The target was an archaeal DNA-directed RNA polymerase RBP11-like dimerisation domain-containing protein.

Target sequence: MIKMEKVVFEKNKIKLMFKPFDQGMLNAINKKIWEDKSVKKSGFQVTHPEVGEAIFTLETEKTDAKKVWNNAVAELKKQFKEISN

Starting nanobody, numbered sequentially along the chain: QVQLVETGGGLVQAGGSLRLSCAASGRTFSIHNMAWFRQAPGTEREFVALIDPVDDTEYADSVKGRFVISRDNDKNMAYLQMNSLKSEDTAIYYCGAGGLLVLSEGPRPDSYDYWGQGTQVTVSS

Structure prediction before any mutation:
């Protein structure tokens, strides 16, 4: 079961912990996030490989970081359909 | 595919409490945005509450302080605890599941891809 937890949850900065994480999923989301011109920092790091834990960081300039995240996942909806099946 | 089934509706006196449950199928429950909406006769479907994959919540102003949404990812369940019930809370309550990984953005019904069939809540004076 995938768990997703907030570590930092501010207007222009979010950190999300995934356990277990899906590398392809996070890579795809990160690629889409960088298409938004308001992004200052985006990426993820594996923090506990033994349990598949990773932390994704997103910082934005003026745009709400949640909106940038949600837009990226919406653009990847077709890829996520495979996961929900 | 996510299938949703609401239970826990019924008749309750004003001032009373009721807990609704939403049982979900599927492997991805924990990363769906989950919500409750309600619809009274002659009205549009109205947002009640949501809980996103990181347990961030939003409530309609009309229920804030009285209703509590929660989820149990191990059991694939979402819940709505309804306290201090009023007659205007009478409605069919629907559970909805949003797109994968969507964080809480507000109460739009078109953000939810899957719906249950609803459970009736009736509050008598």

All structures and binding outcomes here were computed, and no measurement of affinity backs them.

## Round 1: Serine 30

S30I underperformed the starting design in silico. In CDR1, S30 had rested against target M1 and hydrogen-bonded to the backbone of target I2. The variant could not be placed reliably, perhaps because isoleucine had no hydroxyl for that bond.

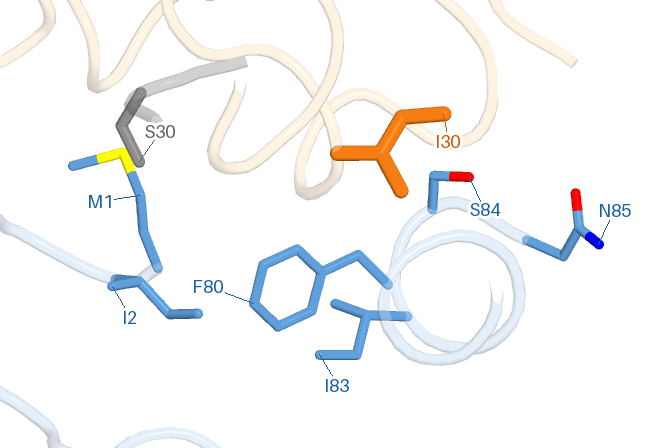
S30I overlaid on the parent's pose near target M1 and I2, with the old side chain gray, the new one orange and target residues blue. Dashes in these pictures mark polar contacts in a single prediction; a bond that most other predictions lack is treated as absent in the text.

## Round 2: Arginine 27 and proline 53

For R27T+P53D, the predicted effect was negative. R27 in CDR1 had made no consistent contact, while P53 in CDR2 had leaned on target M4. No dependable pose emerged. A charge beside methionine may have been unfavorable, but neither edit was tested alone.

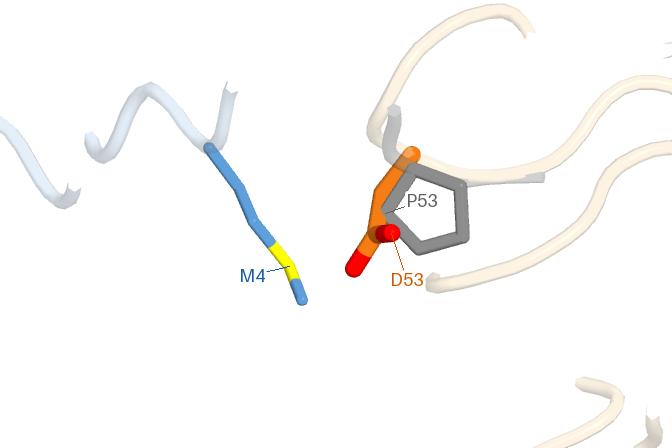
P53D overlaid on the parent's pose beside target M4.

## Round 3: Leucine 103

L103T was less likely to bind, by the model. L103 in CDR3 had nestled among target F9, K66 and W69, between a strand and a helix, with its backbone bonded to target N70. The pose became uncertain, suggesting that small, polar threonine fitted this aromatic pocket poorly.

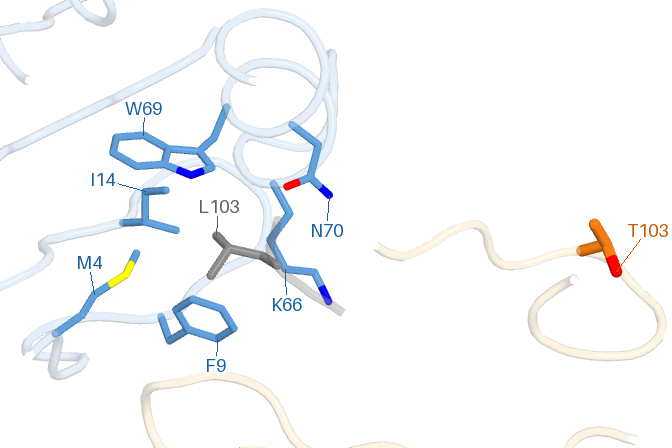
L103T overlaid on the parent's pose near target F9, K66, W69 and N70.

## Round 4: Valine 54

V54A had a negative predicted effect. V54 in CDR2 had covered the target's strand residues M4, E5, K6 and F9. With two methyl groups gone, alanine probably could not span them, and the complex was poorly defined.

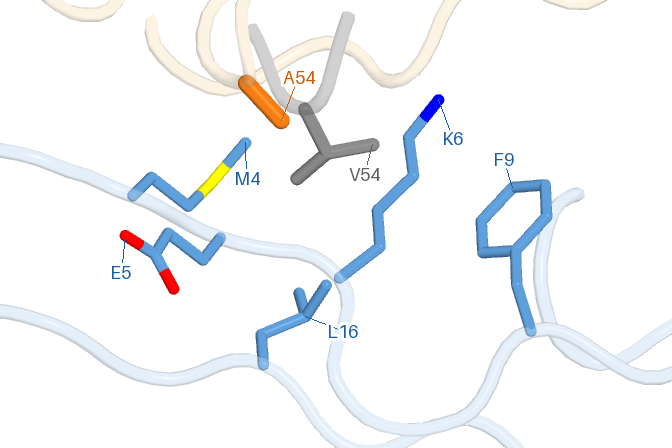
V54A with target M4, E5, K6 and F9.

## Round 5: Serine 30 and leucine 103

S30D+L103E underperformed in silico. Acids replaced both the hydrogen-bonding serine at target I2 and the leucine beside target F9 and W69, and no reliable pose remained. Burying glutamate there would likely have been costly, though its share of the loss was unknown.

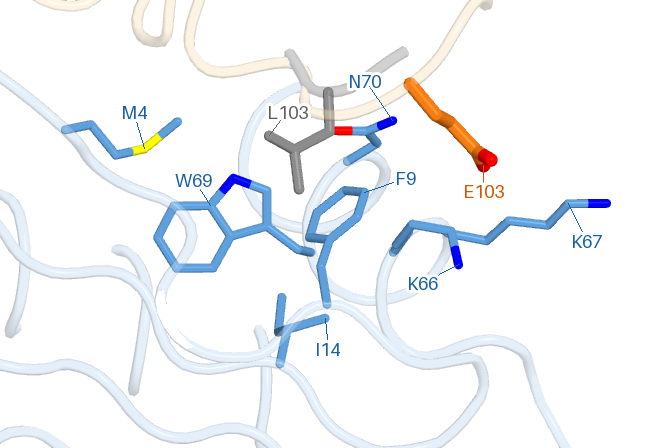
L103E with target F9, K66, W69 and N70.

## Round 6: Isoleucine 31 and leucine 103

The model rated I31F+L103V less likely to bind. I31 in CDR1 had touched target I2; phenylalanine added bulk there, while valine shortened the reach toward target F9 and W69. Either change in shape might explain the unresolved pose.

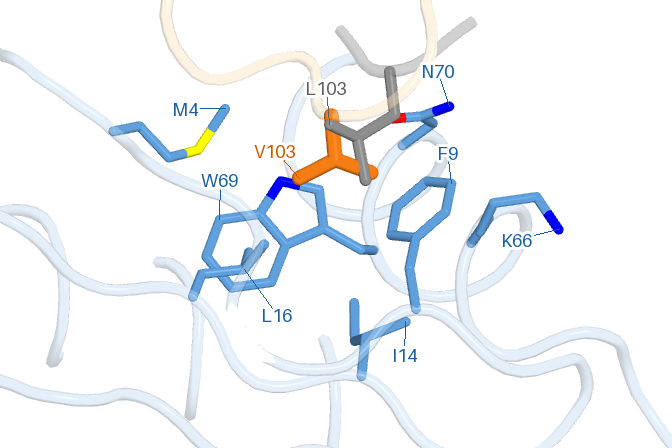
L103V with target F9, L16, K66 and W69.

## Round 7: Leucines 100 and 101

The predicted effect of L100E+L101P was negative. In CDR3, L100 had contacted target F80, and L101 had lain against target M4, M25, V73 and F80, with a backbone bond to target W69. The variant had no trustworthy pose. Glutamate brought charge to a nonpolar patch, and proline lacked a backbone NH, so both were plausible causes.

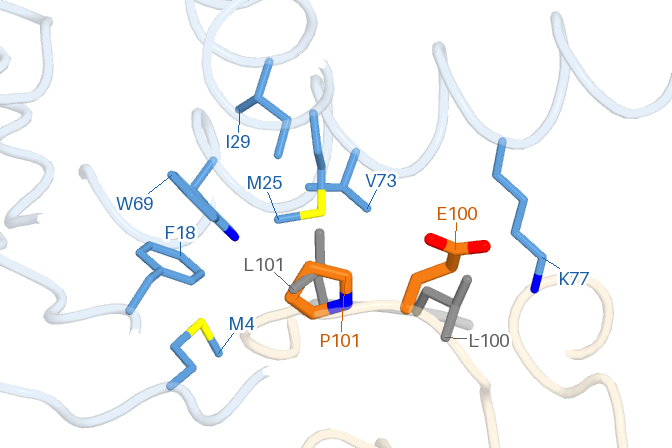
L101P and L100E with target M4, M25, W69 and V73.

## Round 8: Leucine 103

L103F also underperformed in silico. Phenylalanine kept a nonpolar group at position 103, yet the model could no longer seat the binder against target F9, K66 and W69 with confidence. Taken with the threonine, glutamate and valine variants, this suggested that the pocket needed leucine's shape as well as its hydrophobicity.

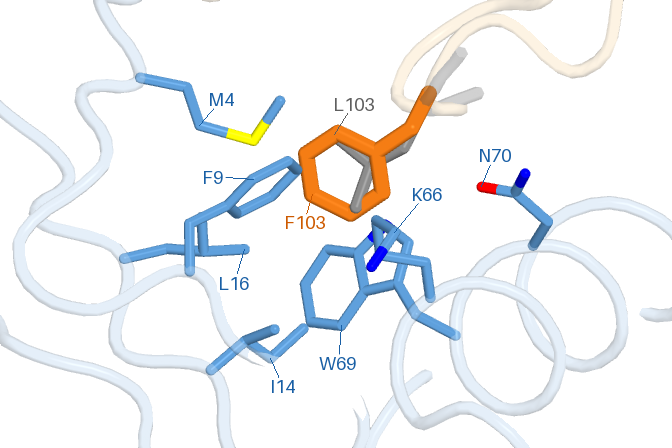
L103F with target F9, L16, K66 and W69.

## Round 9: Aspartate 56

D56N far outperformed the parent in silico and became the new parent. D56 in CDR2 had formed a salt bridge with target K6 and touched target F9. Asparagine kept the F9 contact and hydrogen-bonded to K6 instead. A neutral amide may have been easier to bury beside the aromatic ring, although the contacts alone did not explain so large a gain.

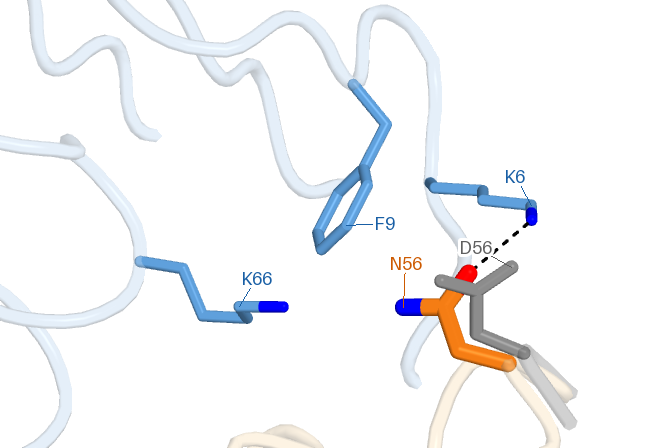
D56N with target K6, F9 and K66.

## Round 10: Serine 104 and glutamate 105

S104L+E105D had a strongly negative predicted effect. These CDR3 residues had held the target's helix, S104 through a backbone bond to K66 and E105 through packing and a hydrogen bond with N70. The pose was now doubtful. Leucine may have disturbed the loop, or aspartate may have been too short.

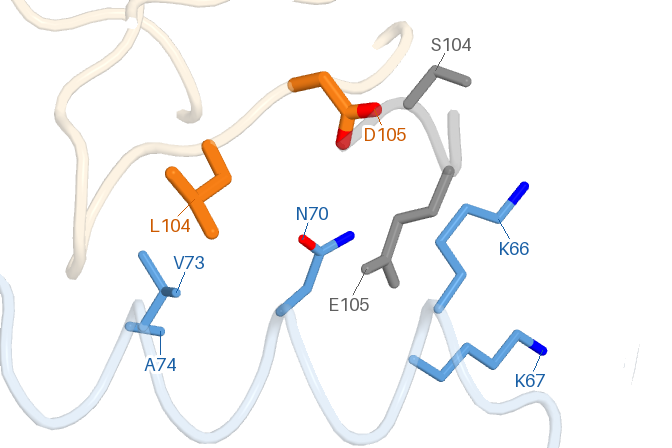
S104L and E105D overlaid on the parent's pose near target K66, K67 and N70.

## Round 11: Valine 54 and leucine 100

V54L+L100N was much less likely to bind, by the model. In this parent, V54 had contacted target M4, E5 and K6, and L100 target F80. No convincing complex formed. With the alanine result, this hinted at a size preference at 54, but making position 100 polar could equally have been responsible.

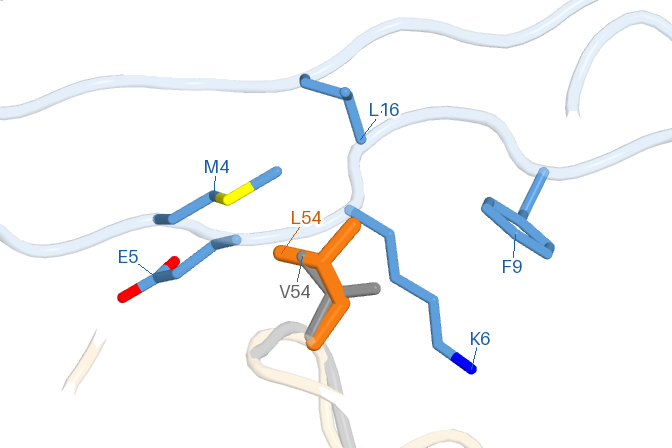
V54L overlaid on the parent's pose near target M4, E5, K6 and F9.

## Round 12: Isoleucine 31 and asparagine 56

I31Y+N56Q fell far below the parent in silico. Tyrosine kept isoleucine's contacts with target I2 and M4, reached target F18 and hydrogen-bonded to the backbone of target P20. However, glutamine retained only the target F9 contact, losing the bond to K6, and binder S30 slipped off target M1. These losses may have outweighed the additions.

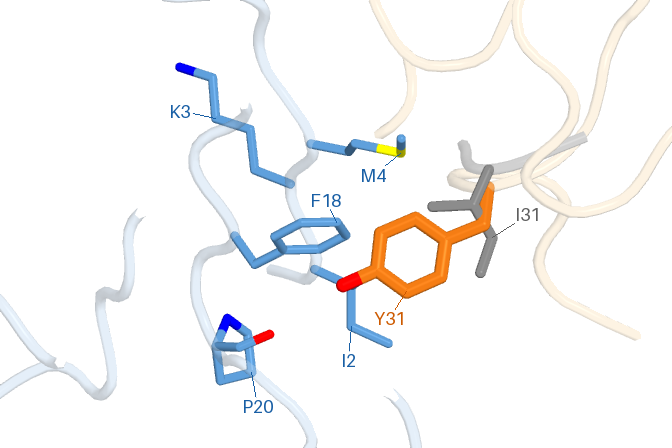
I31Y with target I2, M4, F18 and P20.

## Round 13: Valine 102

For V102L, the predicted effect was negative. V102 in CDR3 had only grazed target N70 and V73, and the longer leucine sat against both. That closer contact did not explain the decline.

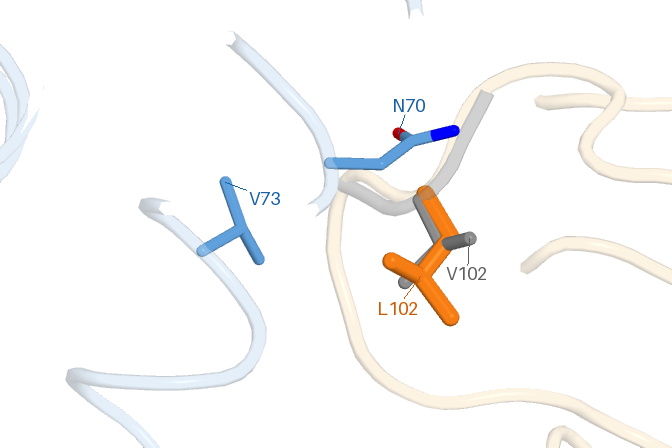
V102L with target N70 and V73.

## Round 14: Valine 102 and glycine 106

V102L+G106D was far more likely to bind, by the model, and became the parent. The pose shifted. Where valine had brushed target N70 and V73, L102 entered the pocket earlier held by L103, contacting target F9, L16, K66 and W69 and bonding through its backbone to N70. Binder L101 gave up target M4, W69 and V73, while L100 picked up M4. Binder G99 gained a backbone bond to target K77, and V54 regained target F9.

CDR3 thus appeared to have slid by one residue. Neither G106 nor D106 made a lasting contact, but since V102L alone had underperformed, aspartate probably helped by reshaping the loop. G106D was never tested without the leucine.

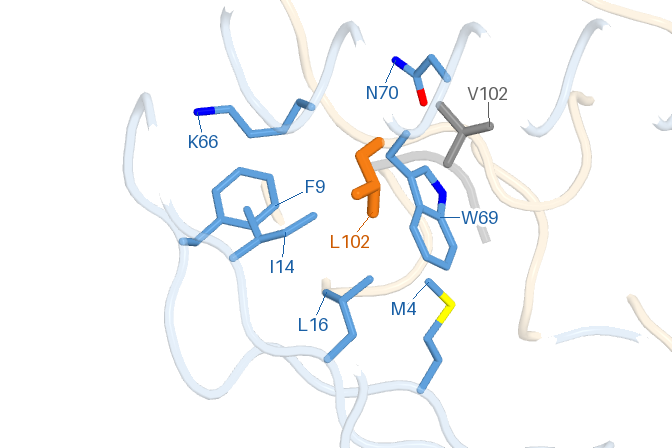
V102L with target F9, L16, K66, W69 and N70, with the old binder overlaid on the new pose.

## Round 15: Serine 30

The predicted effect of S30R was strongly negative. S30 had still touched target M1 and bonded to the I2 backbone, whereas the arginine variant could not be placed reliably. As with isoleucine and aspartate, a larger side chain seemed unable to stand in for the small hydroxyl.

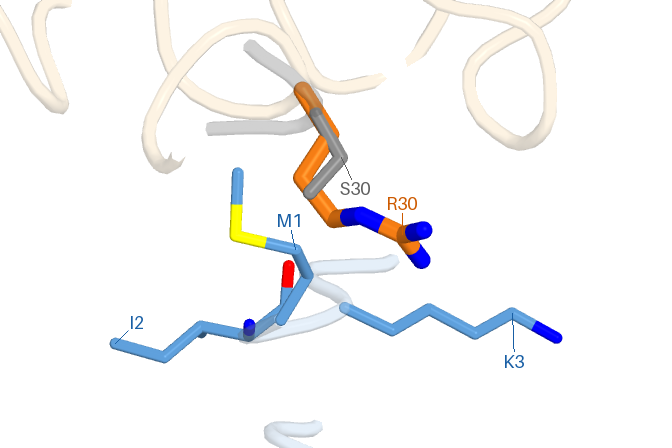
S30R with target M1, I2 and K3.

## Round 16: Isoleucine 31 and aspartate 113

I31L+D113G underperformed in silico by a wide margin. Leucine preserved the contacts with target I2 and M4, but glycine in CDR3 removed D113's packing and salt bridge with target K77. The pose moved: binder L101 returned to target M25, W69 and V73, while binder S30, V54 and G99 lost target M1, F9 and K77, respectively. The missing salt bridge was the likelier cause, though the edits were not separated.

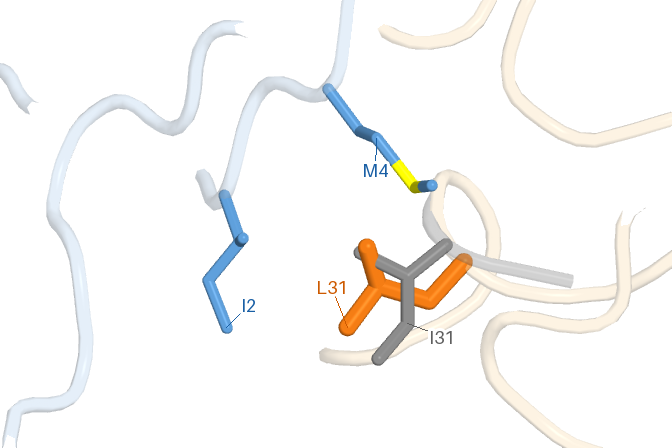
I31L with target I2 and M4.

## What the predictions favored

The best design carried D56N+V102L+G106D. It far outperformed the start in silico, with a confidently modelled interface.

Final sequence: QVQLVETGGGLVQAGGSLRLSCAASGRTFSIHNMAWFRQAPGTEREFVALIDPVDNTEYADSVKGRFVISRDNDKNMAYLQMNSLKSEDTAIYYCGAGGLLLLSEDPRPDSYDYWGQGTQVTVSS

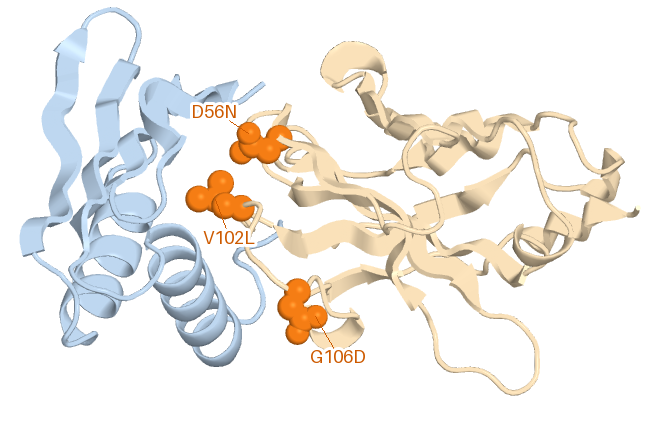
The final complex, with the target pale blue, the binder pale orange and side chains that differ from the start as orange spheres.

The predictions favored two CDR3 leucines between the target's strands and helices. L100 lay against target M4, M25 and V73, and L102 against target F9, L16, K66 and W69, with backbone bonds to W69 and N70, respectively. L101 rested on target N70, and D106 seemed to support this arrangement indirectly. Acidic E105 and D113 paired with target K67 and K77, the latter also held by the G99 backbone.

Along the target's N-terminal stretch, the model preferred a small hydroxyl at binder position 30 for M1 and the I2 backbone, with framework N73 also touching M1. Compact nonpolar I31, P53 and V54 covered target M4 and its neighbors, and a short neutral amide at 56 served target K6 and F9.

The predictions argued against enlarging S30, shrinking V54, or putting anything tried other than leucine in the F9 and W69 pocket. Paired edits gave weaker warnings against polar residues on the nonpolar patches, lengthening N56 and removing D113. Extra contacts alone did not ensure better predicted binding.